Binder design against a DUF6265 domain-containing protein

Target, a DUF6265 domain-containing protein from Flavobacteriaceae: MKFYLAFLCLICTLSITSQNTLKLNNSKSPKATLTDVSWISGYWTGEALGGFVEEIWSDPYGKSMMGSFKLVTEGGEISFYELCAISEENNTLILRIKHFSKDLKGWEEKNETTDFKLVKIEKHKAYFDGLTFDLIDENNLDMYVVFKENGKEEQEMKFSYVLKK

Starting minibinder: RLEPLREILENVKEYGKYRGKEADARYEIKDGDLYIYVTADGRELTFTYTKEELKNLSPMDLIYVLAVSAAFVAQ

Modelled complex:
């Protein structure tokens, strides 16, 4: 029992680091353009974080895809917003996010963003550092985001989005 | 600086209300350390950020607190 549990813990630790998200570490981001990720574009809806979520992404234009997110509580109140951009920079891609309260007061400082550099692109799967987009089919997009438990252990959260028609 | 955290914790309490739970969520600073307390029908959940960790508290940490607290309340 203990040996089996210890073996499972080791396997789980390795699986967690390579399960659905990847880290860039000290590697350079691969070459890419927004055409490699244009399939992220759409009006996506789902349930997460104890409420209802929407994520909207523009088509590529101006070397940018603009995105937005909102969480609506079960009580119909806005919890928070995100303003997002996937940008072509230095022959690669970077995802940048800022977070806002419902009155658009920002969480990050004026000159700060939450950034996710590109790690890898596969057909209909884009790995940013700790954030993965995975288009399951034309109507279903999964997103995985890495968080730290109490600032210590990393854990993945899954957002299962459905295309709003 | 901690207004977004207060807002997140209010959302946790509202979620508990809509799920029919006796829920509470609050935080305090003690000797520079951040303590976050969530209760639901007598169950307790605590998050702790040391003074040093609090200096680097990010929006991703706040969303983590929301996600874990919502799952805890829903149990």
């Amino acid at each position: 029992m203990k040996f089996y549990l210890a073996f499972l813990c080791l396997i789980c630790t390795l699986s967690i680091t390579s399960q659905n998200t990847l880290k860039l570490n000290n590697s350079k981001s691969p070459k890419a353009t927004l055409t490699d990720v244009s399939w992220i574009s759409g009006y996506w809806t789902g349930e997460a974080l104890g409420g209802f979520v929407e994520e909207i992404w523009s088509d590529p234009y101006g070397k940018s895809m603009m995105g937005s997110f909102k969480l609506v509580t079960e009580g119909g109140e806005i919890s928070f917003y995100e303003l997002c951009a996937i940008s072509e920079e230095n022959n690669t891609l970077i995802l940048r996010i800022k977070h806002f309260s419902k009155d658009l007061k920002g969480w990050e400082e004026k000159n700060e963003t939450t950034d996710f550099k590109l790690v890898k692109i596969e057909k209909h799967k884009a790995y940013f550092d700790g954030l993965t987009f995975d288009l399951i089919d034309e109507n279903n997009l999964d997103m995985y985001v890495v968080f730290k438990e109490n600032g210590k252990e990393e854990q993945e959260m899954k957002f299962s989005y459905v295309l709003k028609k | 600086r901690l207004e977004p955290l207060r807002e997140i914790l209010e959302n946790v309490k509202e979620y508990g209300k809509y799920r029919g739970k006796e829920a509470d969520a609050r935080y305090e600073i003690k000797d520079g350390d951040l303590y976050i307390y969530v209760t639901a029908d007598g169950r307790e959940l605590t998050f702790t950020y040391t003074k040093e960790e609090l200096k680097n508290l990010s929006p991703m940490d706040l969303i983590y607190v929301l996600a874990v607290s919502a799952a805890f309340v829903a149990q």

None of these binders has been made or tested, so all structures and binding effects are predictions.

1. Q: With the starting minibinder as the parent, what does P59R+I63N do? A: The modelled interface deteriorates sharply, and the parent stays. Binder Pro59 originally rests against target His99, Trp107 and Glu108, and binder Ile63 against target Leu49, Phe80 and Phe147. The new design cannot be placed reliably, plausibly because charged and polar side chains suit this largely nonpolar surface poorly.

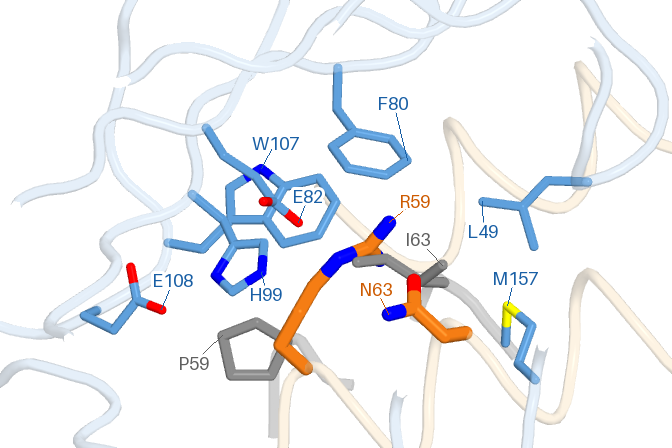
P59R+I63N near target Phe80, His99 and Trp107, with old side chains gray, new ones orange and target residues blue. Each close-up shows one of several predicted models, with close polar atoms joined by dashes; some don't hold up in repeat predictions, and the text doesn't count them.

2. Q: How does Y49T+E53Q fare? A: The modelled interface is essentially unchanged, and neither substitution is kept. Both original residues only graze target Asn150. Binder Gln53 still does, while Thr49 brushes target Met1, so there seems to be little contact at stake.

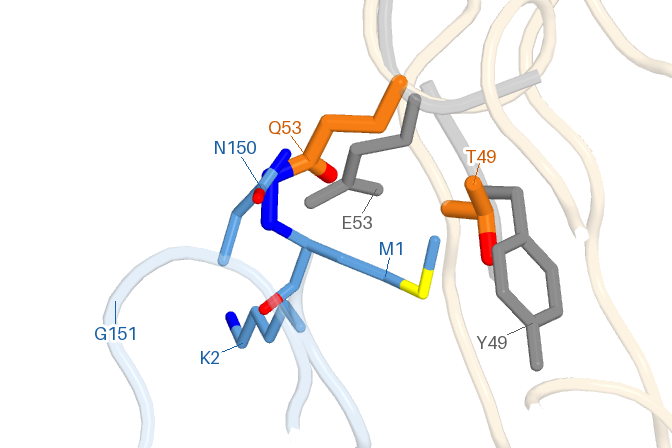
Y49T+E53Q beside target Met1 and Asn150.

3. Q: What follows from L66H+A70G, both in helix 3? A: A large deterioration of the modelled interface leaves the parent in place. Binder His66 trades leucine's packing against target Leu49 for a hydrogen bond to target Ser79, and Gly70 loses alanine's faint contacts. Binder Ile63 also leaves target Leu49. Lost hydrophobic contact and glycine's tendency to loosen helices may both contribute.

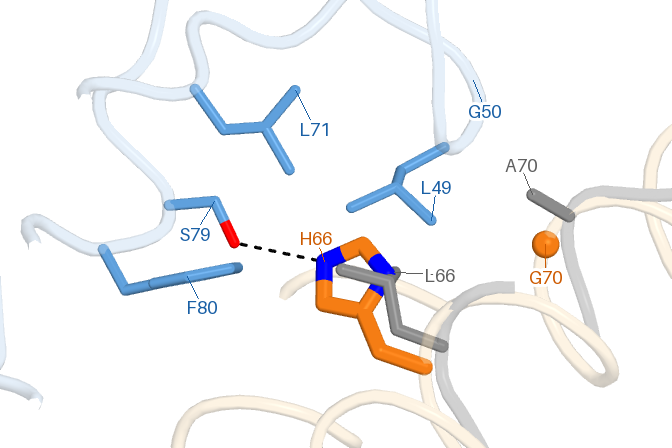
L66H+A70G near target Leu49, Gly50 and Ser79.

4. Q: What is the effect of L45K+Y64T? A: The modelled interface improves, and this design becomes the parent. In strand 3, where Leu45 has no lasting target contact, Lys45 forms a salt bridge with target Glu149, despite the like charge of target Lys152 nearby. The smaller Thr64 keeps target Phe147 and Glu149 but releases Lys148. Binder Phe47 now meets target Glu149, and binder Glu14 reaches target Thr73 and Gly75, while binder Met60 and Ile63 leave target Phe147. Charge pairing may help, but neither substitution is tried alone.

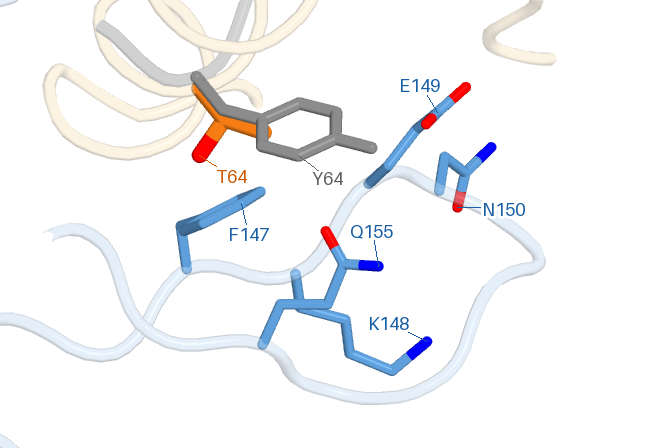
Y64T beside target Phe147, Lys148 and Glu149.

5. Q: How does L62T+A67Y compare with the parent? A: The modelled interface holds level, so the parent remains. Binder Thr62 lies against target Trp107 as leucine does. Tyr67 turns alanine's slight contact into packing with target Leu49, Phe147 and Met157, but binder Ile63 loses target Leu49 and binder Glu14 loses packing with target Thr73. The gains and losses may cancel.

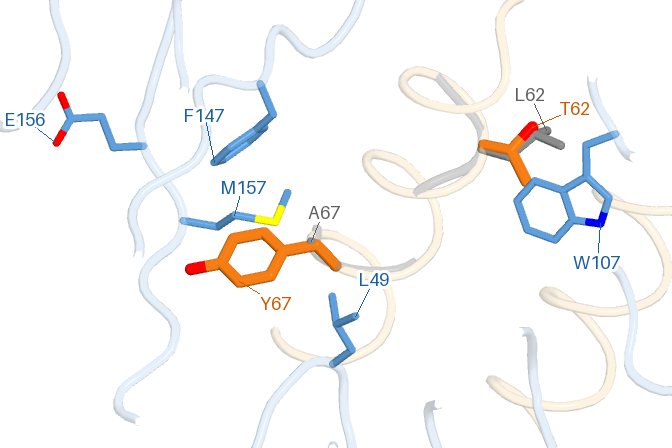
L62T+A67Y among target Leu49, Trp107, Phe147 and Met157.

6. Q: What happens with N11M+E14R+F47Y? A: The modelled interface deteriorates, and the design is dropped. Binder Met11 touches target Ser79 but lacks asparagine's hydrogen bond to it. Arg14 exchanges hydrogen bonds to target Thr73 and the Gly75 backbone for a salt bridge with target Glu77, while Tyr47 preserves the contact with target Glu149. The new bridge may not repay the lost hydrogen bonds.

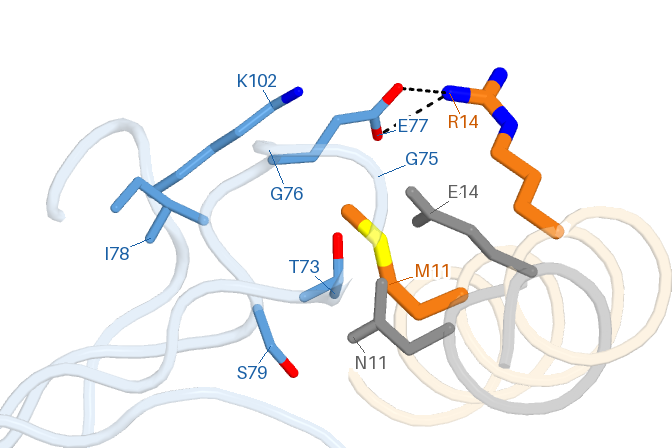
N11M+E14R near target Thr73, Gly75, Glu77 and Ser79.

7. Q: Where does Y18V+L62V+V68T lead? A: There is little change in the modelled interface, and the parent stays. Binder Val18 and Val62 retain the contacts with target Glu74 and Trp107, respectively, suggesting that smaller side chains suffice there. Thr68 only skims target Phe147, against which valine packs.

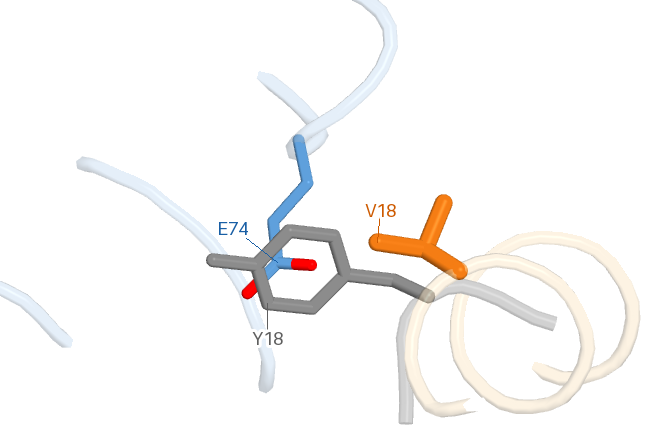
Y18V beside target Glu74.

8. Q: What does Y49T+I63Y+T64Y do? A: The modelled interface deteriorates greatly, and nothing carries forward. Binder Tyr63 keeps target Phe80 and His99 and hydrogen-bonds to target Glu82, but loses isoleucine's contacts with target Leu49 and Met157. Thr49 gives up target Asn150. Although Tyr64 still meets target Phe147 and Glu149, binder Lys45 and Phe47 both lose that glutamate. Two bulky neighbouring rings may disturb the fit.

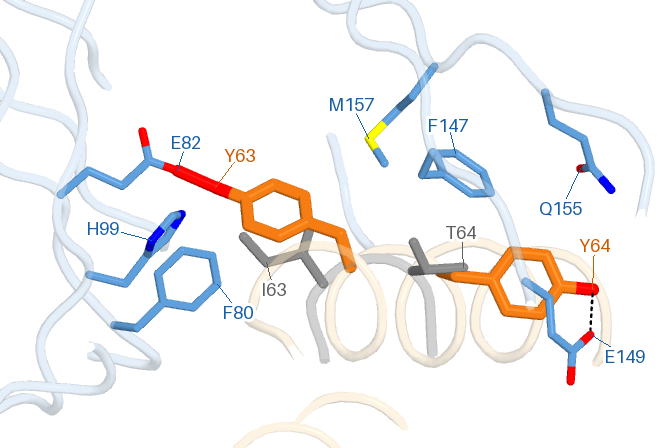
I63Y+T64Y near target Phe80, Glu82, Phe147 and Glu149.

9. Q: What comes of F47M+P59E+D61G? A: The modelled interface deteriorates, so the parent is retained. Binder Glu59 keeps proline's neighbours but brings a negative charge close to target Glu108, which probably repels it. Met47 has less contact with target Glu149 than the phenylalanine ring does, and Gly61 loses a marginal contact with target Lys148.

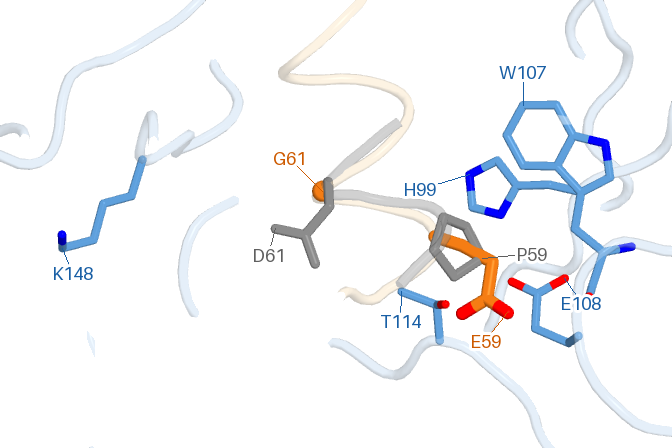
P59E+D61G near target His99, Trp107, Glu108 and Lys148.

10. Q: How does P4R+N11S+K45H turn out? A: The modelled interface deteriorates, and the design is set aside. Binder His45 touches and hydrogen-bonds to target Glu149, but this usually neutral residue lacks lysine's salt bridge. Ser11 keeps the hydrogen bond to target Ser79 without asparagine's packing, and Arg4 stays against target Trp107. Either loss could matter.

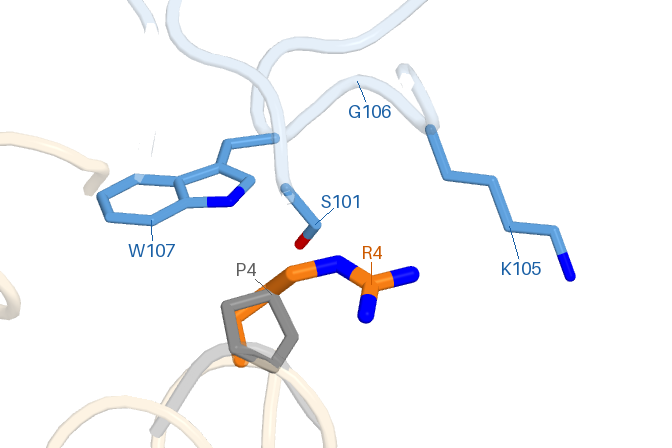
P4R near target Ser101 and Trp107.

11. Q: What results from N11Q+Y18R in helix 1? A: The modelled interface stays much the same, and the parent stands. Binder Gln11, also an amide, preserves packing with target Thr73 and the hydrogen bond to target Ser79. Arg18 takes over tyrosine's contact with target Glu74. Binder Glu14 loses target Thr73 and Gly75, which suggests those contacts are dispensable.

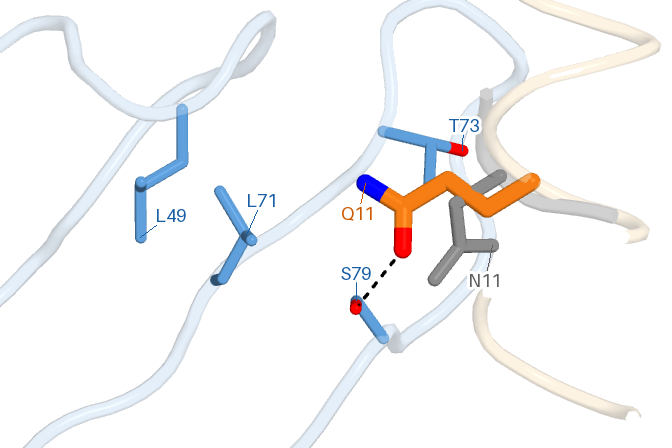
N11Q beside target Thr73 and Ser79.

12. Q: What is the outcome of Y49T+L66E? A: The modelled interface deteriorates severely, and both substitutions are discarded. Like histidine before it, binder Glu66 hydrogen-bonds to target Ser79 instead of packing against target Leu49. A charge is probably costly at this hydrophobic spot. However, Thr49 also weakens contact with target Asn150, and binder Glu14 loses its partners.

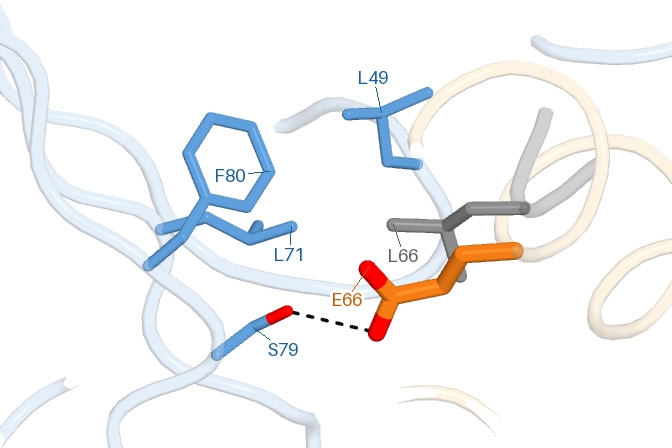
L66E among target Leu49, Leu71, Ser79 and Phe80.

13. Q: How does the design with Y18W+Y49L+L62E fare? A: Its modelled interface deteriorates steeply, leaving the parent unchanged. Binder Trp18 adds target Gly75 to the Glu74 contact, but Leu49 scarcely reaches target Asn150 and Glu62 nearly loses target Trp107. Since designs with threonine or valine at 62 hold level, a charge beside the indole ring is a plausible cause.

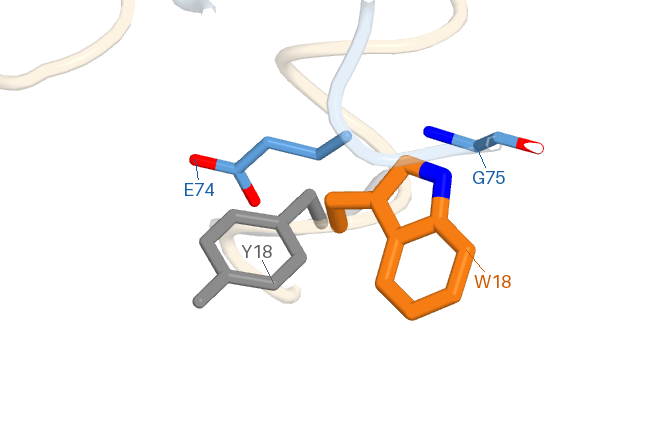
Y18W beside target Glu74 and Gly75.

14. Q: What does E7N+V68N bring? A: The modelled interface is about even with the parent's, and the design is not adopted. Binder Asn7 loses glutamate's hydrogen bond to target Ser101, and binder Ile8 leaves target Trp107. Asn68 keeps target Phe147 and adds hydrogen bonds to target Glu149 and Gln155, perhaps offsetting those losses.

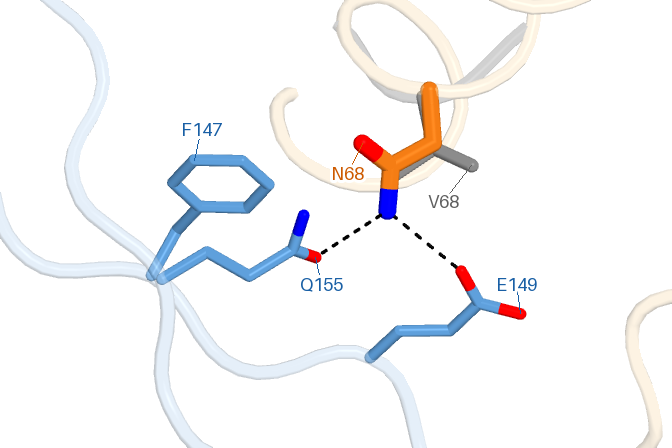
V68N near target Phe147, Glu149 and Gln155.

15. Q: What happens with Y49F+L66V+V68E? A: The modelled interface deteriorates by a wide margin, so the parent stays. Binder Val66 is hydrophobic but seems too short, only grazing target Leu49 and Leu71. Glu68 retains target Phe147 while approaching the like charge of target Glu149, and Phe49 has little contact left with target Asn150. All three may contribute.

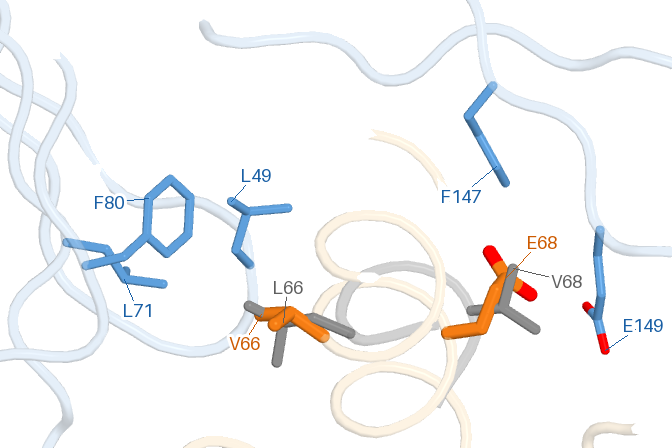
L66V+V68E near target Leu49, Leu71, Phe147 and Glu149.

16. Q: What is the effect of P4D+F47N? A: The modelled interface deteriorates, and neither is kept. Binder Asp4 still meets target Trp107, while Asn47 replaces aromatic packing against target Glu149 with a hydrogen bond. Binder Arg1 gains a salt bridge with target Glu112, but binder Ile63 loses target Leu49. The new polar contacts may be worth less than the lost packing.

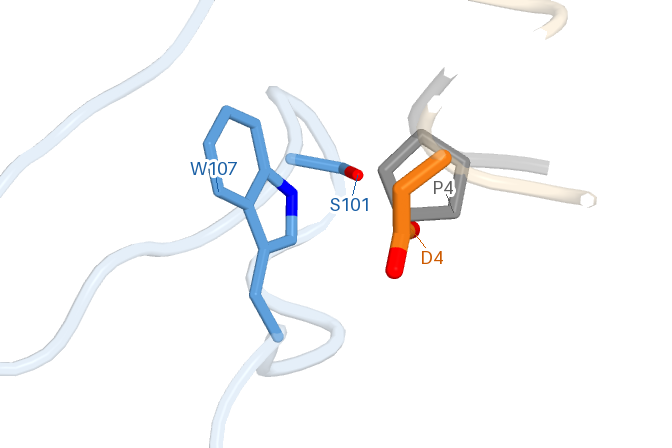
P4D beside target Ser101 and Trp107.

17. Q: Where does I8W+Y15H lead? A: The modelled interface deteriorates drastically, and the parent remains. There, binder Ile8 sits against target Trp107 and binder Tyr15 against target Gly50. The new design has no dependable placement, so crowding by tryptophan or poorer coverage by histidine can only be guessed at.

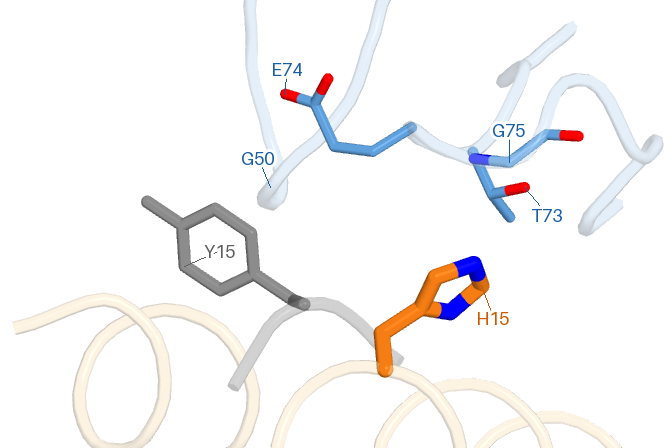
Y15H, laid onto the parent's pose, near target Gly50, Thr73 and Glu74.

18. Q: What follows from Y18R+L62T+A70L? A: The modelled interface improves, and all three substitutions pass into the new parent. Binder Arg18 and Thr62 maintain contact with target Glu74 and Trp107, respectively, while Leu70 packs against target Leu49, which alanine hardly reaches. Y18R and L62T each appear in earlier level designs, making the added hydrophobic contact a plausible explanation, although no design isolates it.

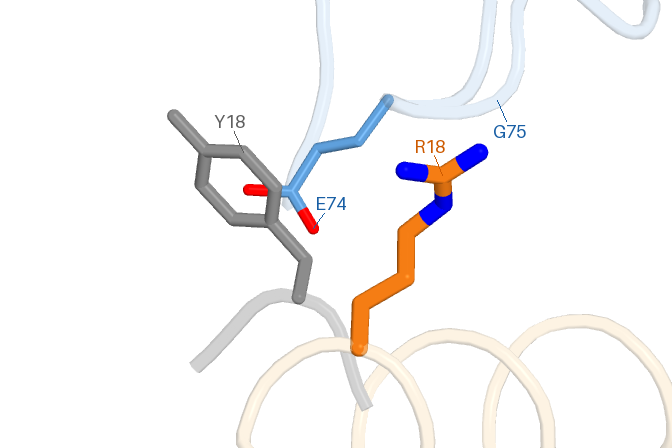
Y18R beside target Glu74 and Gly75.

19. Q: How does R19K+Y49F+E53R compare with the parent? A: The modelled interface shows no clear change, and the parent is kept. Binder Lys19 preserves arginine's salt bridge with target Glu74. Phe49 loses target Asn150, Arg53 packs against it instead of hydrogen-bonding, and the backbone of binder Thr48 loses its bond to it. New packing of binder Asn11 against target Ser79 and binder Arg18 against target Gly75 may compensate.

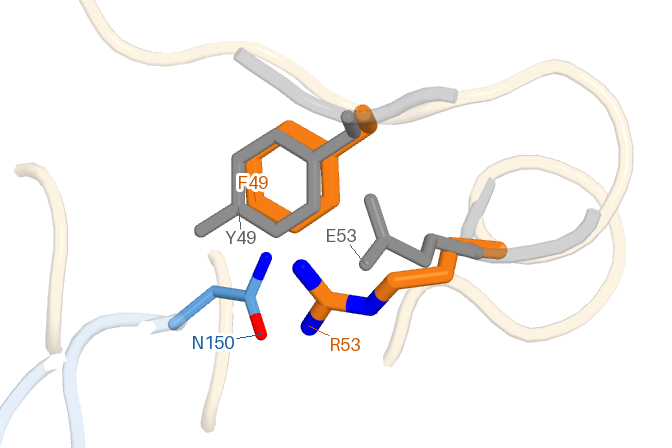
Y49F+E53R beside target Asn150.

The best overall is design 18, which carries L45K+Y64T and Y18R+L62T+A70L. Its interface is confidently modelled and improves on the starting one.

Final sequence: RLEPLREILENVKEYGKRRGKEADARYEIKDGDLYIYVTADGREKTFTYTKEELKNLSPMDTITVLAVSLAFVAQ

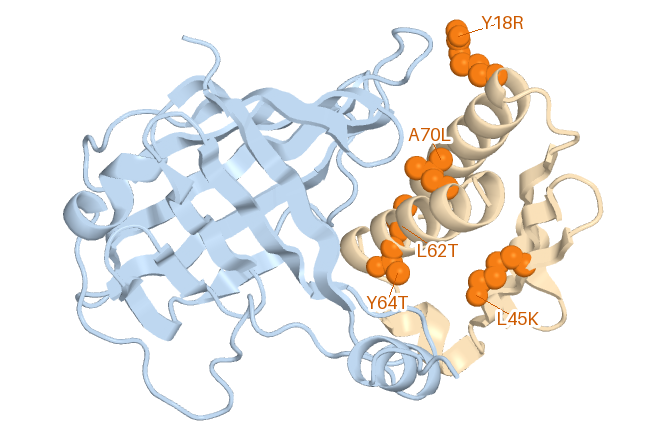
The final complex, with the target pale blue, the binder pale orange and side chains that differ from the start as orange spheres.

The predictions favor a binder whose helix 3 presents an uncharged, mostly hydrophobic face. Binder Pro59, Thr62 and Ile63 cover target Trp107, with Ile63 also meeting target Phe80, while binder Thr64 and Val68 cover target Phe147. Leucines at binder positions 66 and 70 appear to suit the area around target Leu49. Position 62 accepts leucine, valine or threonine.

Around this face, they favor binder Ile8 against target Trp107, binder Tyr15 against target Gly50, and an amide at binder position 11 to hydrogen-bond with target Ser79. Positive side chains at binder positions 19 and 45 pair with target Glu74 and Glu149, and binder Phe47 adds packing against the latter. Binder position 18 tolerates varied side chains.

Because the substitutions come in groups, the warnings are inferences. The predictions disfavor acidic residues at binder positions 59, 62, 66 and 68, asparagine or tyrosine at 63, histidine or valine at 66, and loss of the ring at 47. An added hydrogen bond is no assurance of a better modelled interface when it costs hydrophobic packing.